Interviewer: The target is a flavoprotein from Bacillaceae.

Target sequence: MSGFQEFLDEFLSSWRRSSIDELKSYISESYQAREVTSQSEVYDFHYEESIQGWEQAFHAFEKDGTVWVLEQVAVTPLRRNEMLAIIHASIKVDGEQSETGNVFFDTFRKGVQGNWKLVRSYIEAGVPIRNMSLLHNKAGND

Starting minibinder: GKKLYGQGMSILIDMLRSLIKKVTGEDDETVNKIAQAIVAEAEKDGDPSIIIDVMKELLKILK

Predicted complex (target, then binder):
Amino acid sequence: MSGFQEFLDEFLSSWRRSSIDELKSYISESYQAREVTSQSEVYDFHYEESIQGWEQAFHAFEKDGTVWVLEQVAVTPLRRNEMLAIIHASIKVDGEQSETGNVFFDTFRKGVQGNWKLVRSYIEAGVPIRNMSLLHNKAGND
Amino acid sequence: GKKLYGQGMSILIDMLRSLIKKVTGEDDETVNKIAQAIVAEAEKDGDPSIIIDVMKELLKILK
């Protein structure tokens, strides 16, 4: 899926730039998300509410010294025209790394024109950074 | 005012709680109430960057 990886790179680049117009262009109007908070509360978001949440976060990132820390952890096919990407997301503020971040389980679907769009997300919020390292994702490997 | 939540906003709010806890030493319930008050102020003003401003001040205290 070399075409998907190229798309995913641009999706993450848009996020790193806090570009709501670019990021929004990659999100399906049928998009649905479920987030489990650091307090184990479950919230469901529809497209409009999710876009508003992204706009709010990106607006906050206009402050100097605030940056996204994004890692692609895994990419796996789910079914025809659907790819799952697992993304670790955290932030730095004035050089200080957040102690927690979010794990995004994002499903992308390839449209009839061959374009990819984000259609579903499951999000685990407030995950300690030490649990999000690629070096620590594998149990007991020598 | 709309409620601030979802996607990347939870990352900011979780960091805010972590910094409040380090500065105040309070229990999680108290920390959450303080964070909620700050979030409510950001919602009232329609300006989520207030959360970043508060975090920067907390970081100065922690050095």
């Amino acid at each position: 899926m070399s075409g998907f990886q190229e798309f995913l790179d641009e999706f993450l680049s848009s996020w790193r730039r806090s570009s709501i117009d670019e990021l929004k262009s990659y999100i399906s109007e049928s998009y649905q998300a479920r987030e489990v908070t650091s307090q184990s509360e479950v919230y469901d978001f529809h497209y409009e509410e999710s876009i508003q949440g992204w706009e709010q976060a990106f607006h906050a990132f206009e402050k100097d010294g605030t940056v996204w820390v994004l890692e692609q952890v895994a990419v796996t096919p789910l079914r025809r025209n659907e790819m799952l990407a697992i993304i670790h997301a955290s932030i730095k503020v004035d050089g200080e790394q957040s102690e927690t971040g979010n794990v995004f389980f994002d499903t992308f679907r390839k449209g009839v024109q061959g374009n990819w769009k984000l259609v579903r997300s499951y999000i685990e919020a407030g995950v300690p950074i030490r649990n999000m390292s690629l070096l620590h994702n594998k149990a007991g490997n020598d | 005012g709309k409620k601030l939540y979802g996607q990347g906003m939870s990352i900011l709010i979780d960091m805010l709680r972590s910094l409040i806890k380090k500065v105040t030493g309070e229990d999680d319930e108290t920390v959450n109430k303080i964070a909620q008050a700050i979030v409510a102020e950001a919602e009232k003003d329609g300006d989520p960057s207030i959360i970043i401003d508060v975090m920067k001040e907390l970081l100065k205290i922690l050095k």

All structures and binding effects here are inferred by computation, not measured.

The first step makes G8S and I11V in the binder's first helix. What happens?

Designer: The pair is predicted to be tolerated. Serine rests against target W68, which glycine only grazed, while the shorter valine loses target A89 but keeps S90, I91 and N102. The starting design remains the reference, the best so far, against which each step is compared.

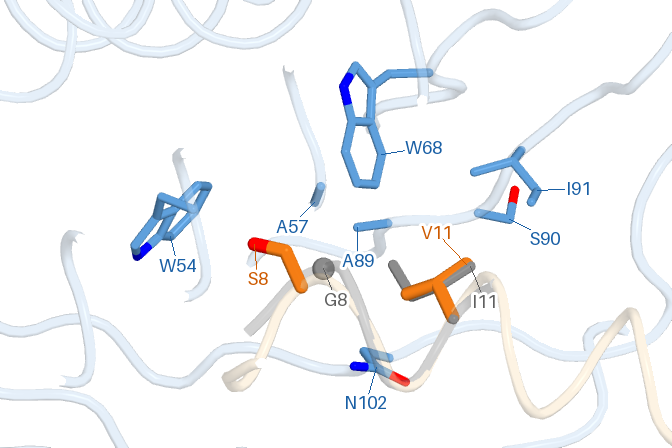
G8S and I11V near target W68, A89 and I91, with old side chains gray, new ones orange and target residues blue. Only one of the repeated predictions is pictured each time, with dashes for its possible hydrogen bonds; only those that persist from model to model count as bonds in the text.

Interviewer: What about S18A, further along that helix?

Designer: The modelled interface holds steady. Alanine gives up serine's hydrogen bond to target E99, which suggests that this bond contributes little. The reference stays.

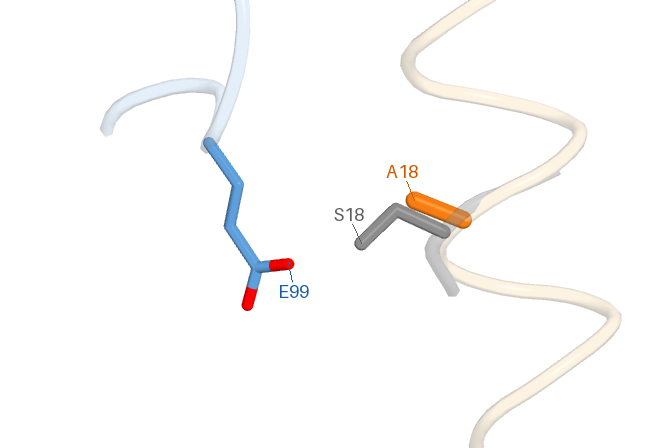
S18A beside target E99.

Interviewer: And K3A in the binder's opening loop, with S49R, D53S and K56F in its third helix?

Designer: Together they are predicted to be tolerated, but are not kept. Binder K3 had little contact to lose. Arginine adds a salt bridge to target E62, and serine replaces the bridge to target K63 with a hydrogen bond. Phenylalanine still lies against target V93 and D94, but loses lysine's polar links to D64 and D94. Gains and losses may cancel.

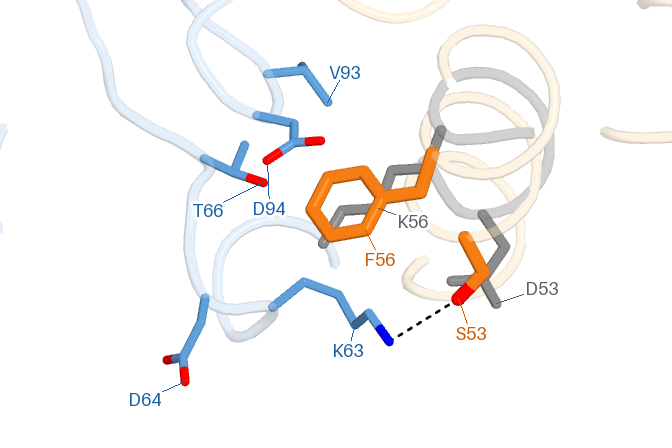
K56F and D53S with target K63, D64, V93 and D94.

Interviewer: How do Y5V in the opening loop and I11S fare?

Designer: They leave the modelled interface about level, so the reference stands. Valine loses tyrosine's packing against target F45 and E49. Serine loses target A89 and S90, but still touches I91 and hydrogen bonds to N102. Neither larger side chain seems essential.

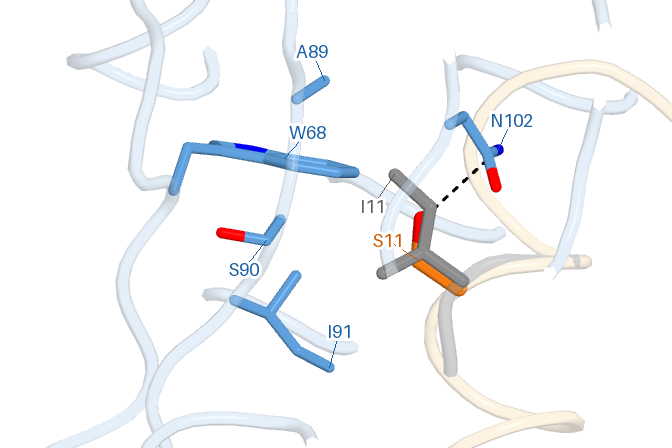
I11S among target A89, S90, I91 and N102.

Interviewer: What does G8V do alone?

Designer: It is predicted to be advantageous. Glycine scarcely reached target W54, A57 and W68, whereas valine nestles against these and W15. It probably fills a hydrophobic hollow that the small, polar serine tried earlier could not. This design becomes the reference.

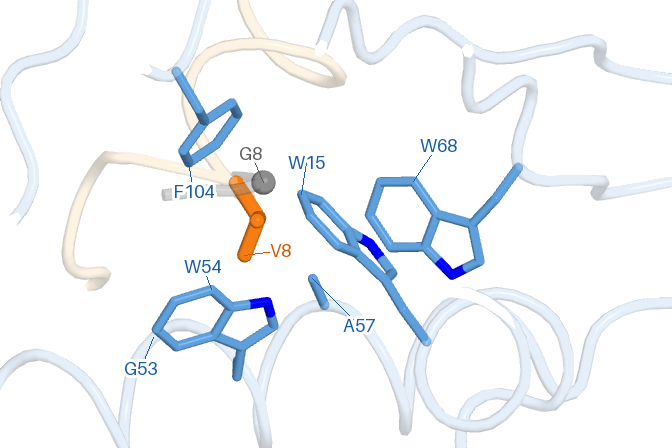
G8V with target W15, W54, A57 and W68.

Interviewer: What follows from D53L and L59R in the third helix?

Designer: The modelled interface deteriorates sharply, and both are dropped. Leucine at 53 loses the salt bridge to target K63 and finds no other partner. Arginine adds a bridge to target E96 and a hydrogen bond to the V93 backbone, but binder V8, L12 and M15 each lose some packing. The new polar contacts apparently cannot compensate, though neither substitution can be blamed alone.

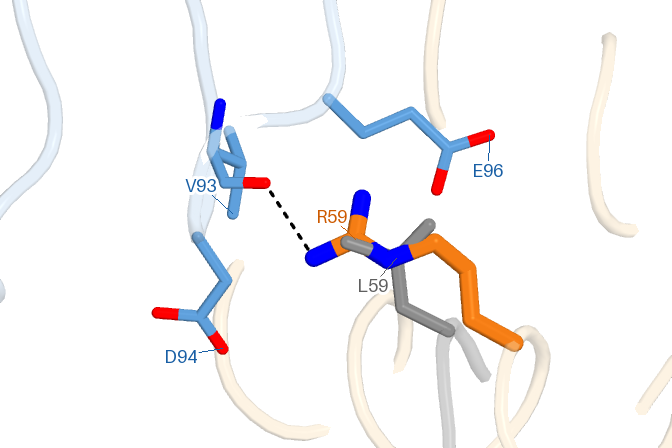
L59R beside target V93, D94 and E96.

Interviewer: Suppose D53L comes with its helix neighbor I52V and the loop substitutions K3R and D47P?

Designer: That set is predicted to be damaging and is not kept. The bridge to target K63 goes again, and the shorter valine retains target A60 but loses K63 and T66. The loop changes remove hydrogen bonds to target Q56 and H59. A looser hold around the third helix is a plausible cause.

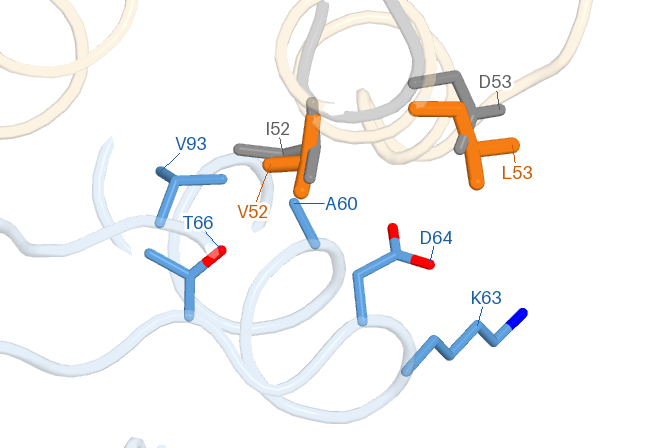
I52V and D53L with target A60, K63 and T66.

Interviewer: What about Q7E, just before the first helix?

Designer: This substitution is predicted to be tolerated. Glutamate keeps the hydrogen bond to target S50 and adds others to Y31 and W54, while the backbone bond to target E35 disappears. The added bonds bring no net benefit, perhaps because burying a charge is costly. The reference keeps glutamine.

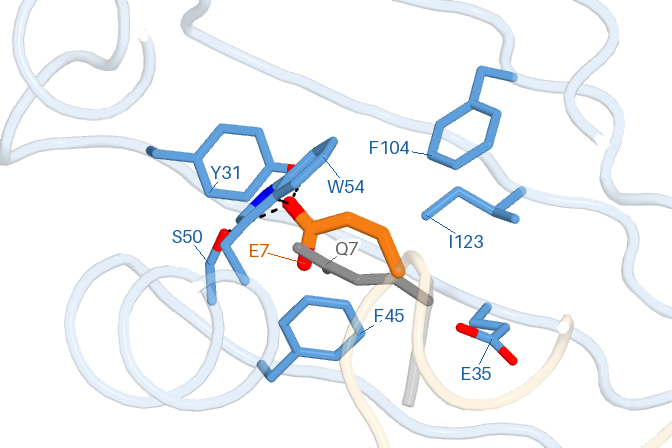
Q7E among target Y31, E35, S50 and W54.

Interviewer: And Y5D, with M55I in the third helix?

Designer: The modelled interface fares about the same, and neither is adopted. Aspartate gives up tyrosine's contacts with target E49, Q52 and Q56 and only brushes F45, while isoleucine settles against target V93. Again the tyrosine looks dispensable.

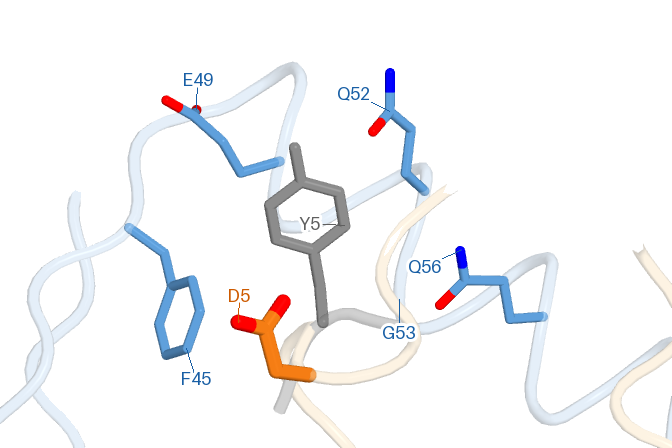
Y5D near target F45, E49, Q52 and Q56.

Interviewer: What does Y5R do by itself?

Designer: It is predicted to be tolerated, without displacing the reference. Arginine keeps the packing against target F45, but not tyrosine's other contacts. This position seems to accept quite different side chains.

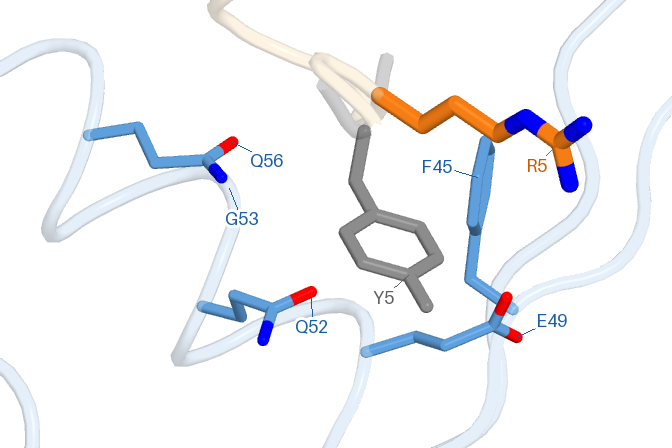
Y5R near target F45, E49, Q52 and Q56.

Interviewer: The next step spreads L4F, L12I, K56A and L59K across the opening loop and the first and third helices. What is the result?

Designer: The modelled interface deteriorates, so none is carried forward. Phenylalanine touches target Q56 as leucine did, and isoleucine keeps target F61 while trading I91 for A57. Alanine abandons contacts with target D64, V93 and D94, including a salt bridge. Lysine at 59 bridges to target E96 but swaps packing against V93 for a bond to its backbone. The third-helix losses are plausible causes, though not isolated.

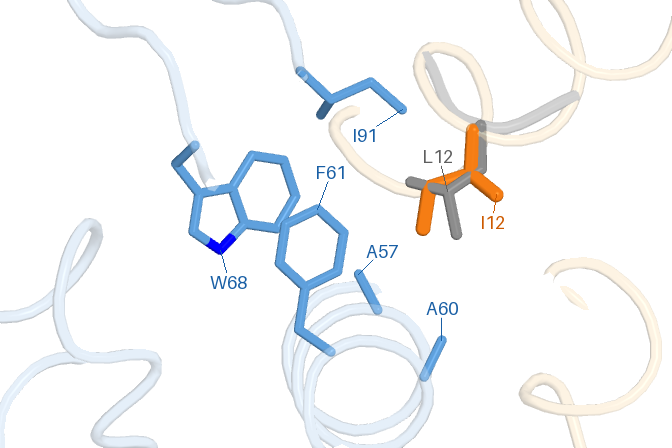
L12I with target A57, F61 and I91.

Interviewer: What if L12I comes with Q7P, L59I and, at the binder's tail, K63R?

Designer: This combination is predicted to be advantageous, and all four enter the reference. Proline loses hydrogen bonds to target E35 and S50, but keeps the backbone bond to N102 and sits against F104 and I123. Its ring may also stiffen the loop. Binder I12 again meets target A57 and F61, while binder I59 preserves packing with target V93 and E96. Arginine reaches the backbone of target D94, where lysine had no lasting contact. The credit belongs to the group.

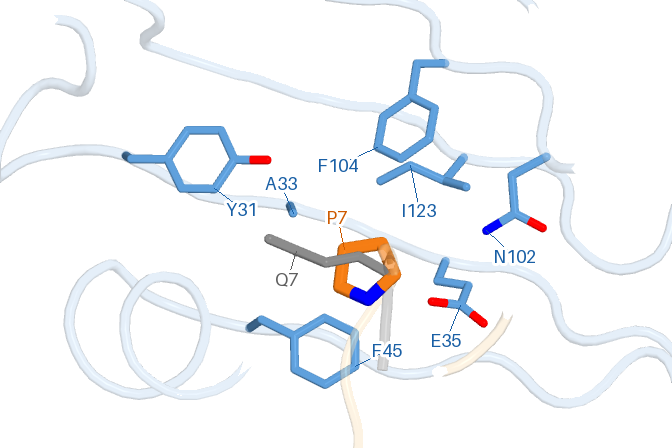
Q7P among target E35, N102, F104 and I123.

Interviewer: From there, how do D47I and I59A fare?

Designer: They are predicted to be damaging and are left behind. Isoleucine cannot make aspartate's hydrogen bond to target H59, and alanine falls short of target V93 and E96. Both binder positions lose touch with the target, and either loss could matter.

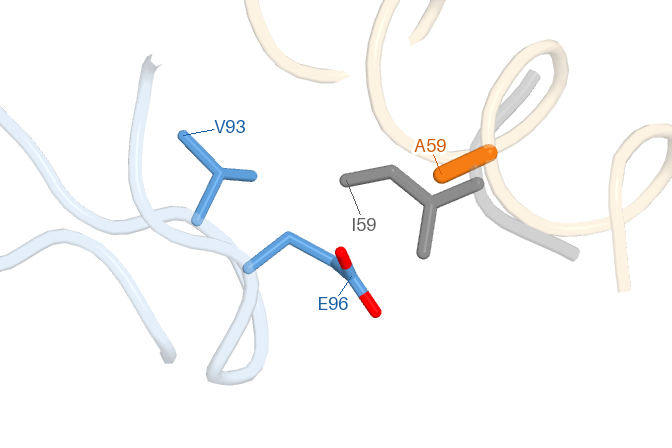
I59A beside target V93 and E96.

Interviewer: What about I12M in the first helix?

Designer: The modelled interface is essentially level. Methionine lies against target A57 and F61 just as isoleucine does, suggesting that either hydrophobic shape serves. Isoleucine stays.

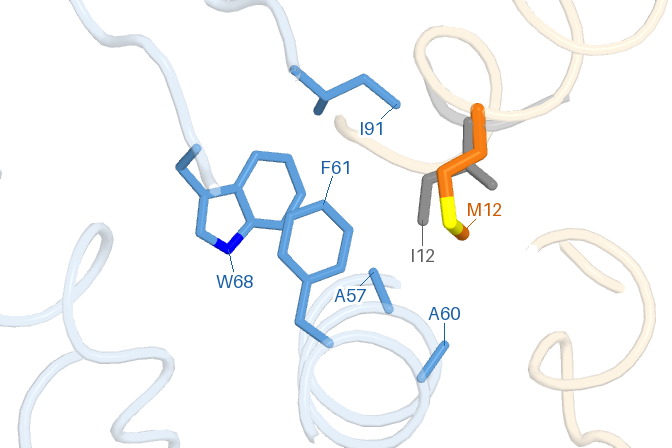
I12M with target A57, F61 and I91.

Interviewer: And P7F, V8L and S10E, with E41K in the second helix?

Designer: The set is predicted to be tolerated, but is not adopted. Phenylalanine spreads over target Y31, S50, G53 and W54, and leucine adds target F104 to valine's contacts. Glutamate, however, loses serine's hydrogen bonds to target E35 and N102 and puts its negative charge near that of E35. Extra packing may offset the repulsion. Binder position 41 stays out of contact.

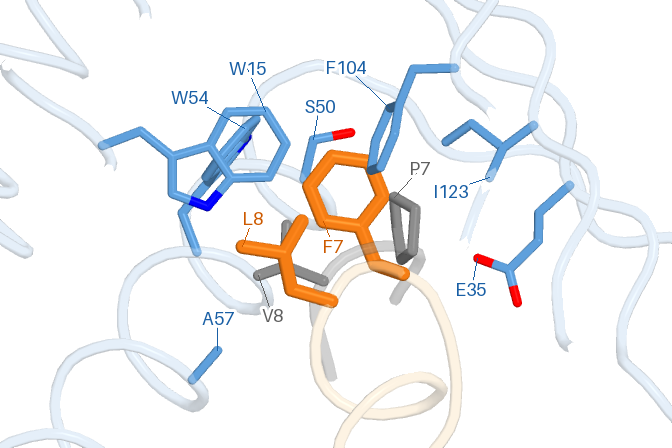
P7F and V8L among target W15, S50, W54 and F104.

Interviewer: What does M15I do in the first helix?

Designer: It is predicted to be damaging, so methionine stays. Isoleucine keeps target I91 and S98 but no longer reaches V93 or E96, and binder I11 loses packing too. Methionine's long, flexible chain probably fits where a shorter, branched one cannot.

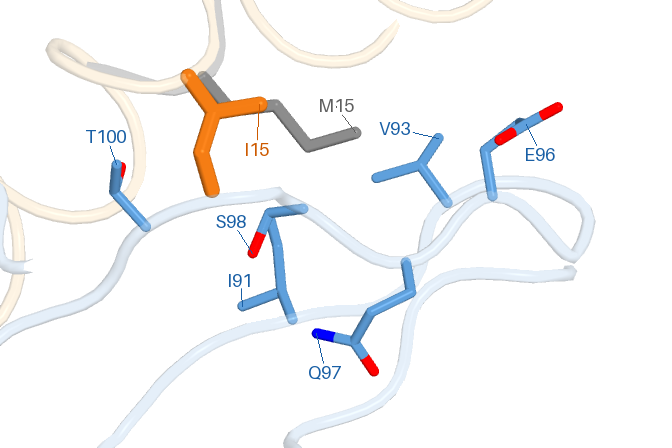
M15I with target I91, V93, E96 and S98.

Interviewer: How about Y5W together with I12M?

Designer: The modelled interface neither improves nor deteriorates appreciably. Tryptophan extends the packing from target F45 to Y43 and E49, and methionine again matches isoleucine's contacts. A larger ring seems to offer little here, and the reference is unchanged.

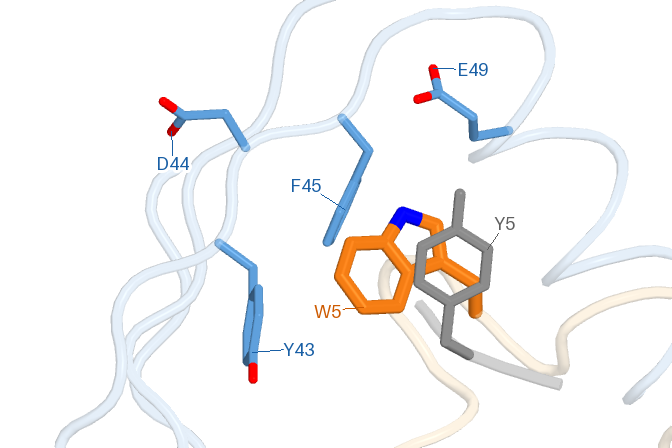
Y5W near target Y43, F45 and E49.

Interviewer: And L4I with Y5R in the opening loop?

Designer: The modelled interface improves, and both join the reference. Isoleucine keeps leucine's contact with target Q56. Arginine still rests against target F45 and now forms a salt bridge with E49, absent when Y5R was tried alone. That bridge may help, but L4I and the changed reference, including binder P7, prevent crediting arginine alone.

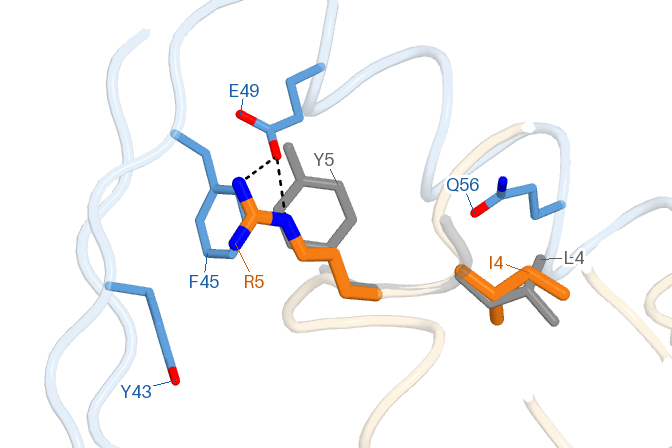
Y5R and L4I with target F45, E49 and Q56.

Interviewer: Which design comes out best overall?

Designer: That one, whose modelled interface is confident and far better than the start's. It carries L4I, Y5R, Q7P, G8V, L12I, L59I and K63R.

Final sequence: GKKIRGPVMSIIIDMLRSLIKKVTGEDDETVNKIAQAIVAEAEKDGDPSIIIDVMKELIKILR

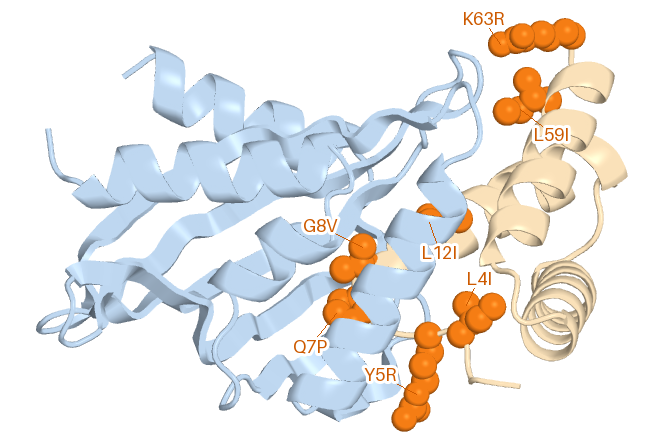
The final complex, with the target pale blue, the binder pale orange and side chains that differ from the start as orange spheres.

Interviewer: So what does this target want from a binder?

Designer: The predictions favor a hydrophobic face on the first helix. The clearest evidence, from single substitutions, is for valine at binder position 8, against target W54 and W68, and methionine at 15, reaching target V93 and E96. Position 12 accepts several hydrophobic side chains against target F61. Alongside, binder S10 and D14 hydrogen bond to target E35 and S38 respectively, though their value is not isolated.

In and around the third helix, grouped substitutions favor aspartates at binder 47 and 53 for target H59 and K63, isoleucine at 52, a side chain at 56 long enough to reach target D94, and leucine or isoleucine at 59. Binder positions 5, 7, 11 and 18 are more permissive, although the best design combines I4, R5 and P7 with R63 at the tail.

The predictions argue against leaving glycine at binder position 8 or putting isoleucine at 15. Less directly, they disfavor nonpolar residues at 47 and 53, shrinking 52 or 56, and alanine or a positive charge at 59, even when that charge gains a salt bridge.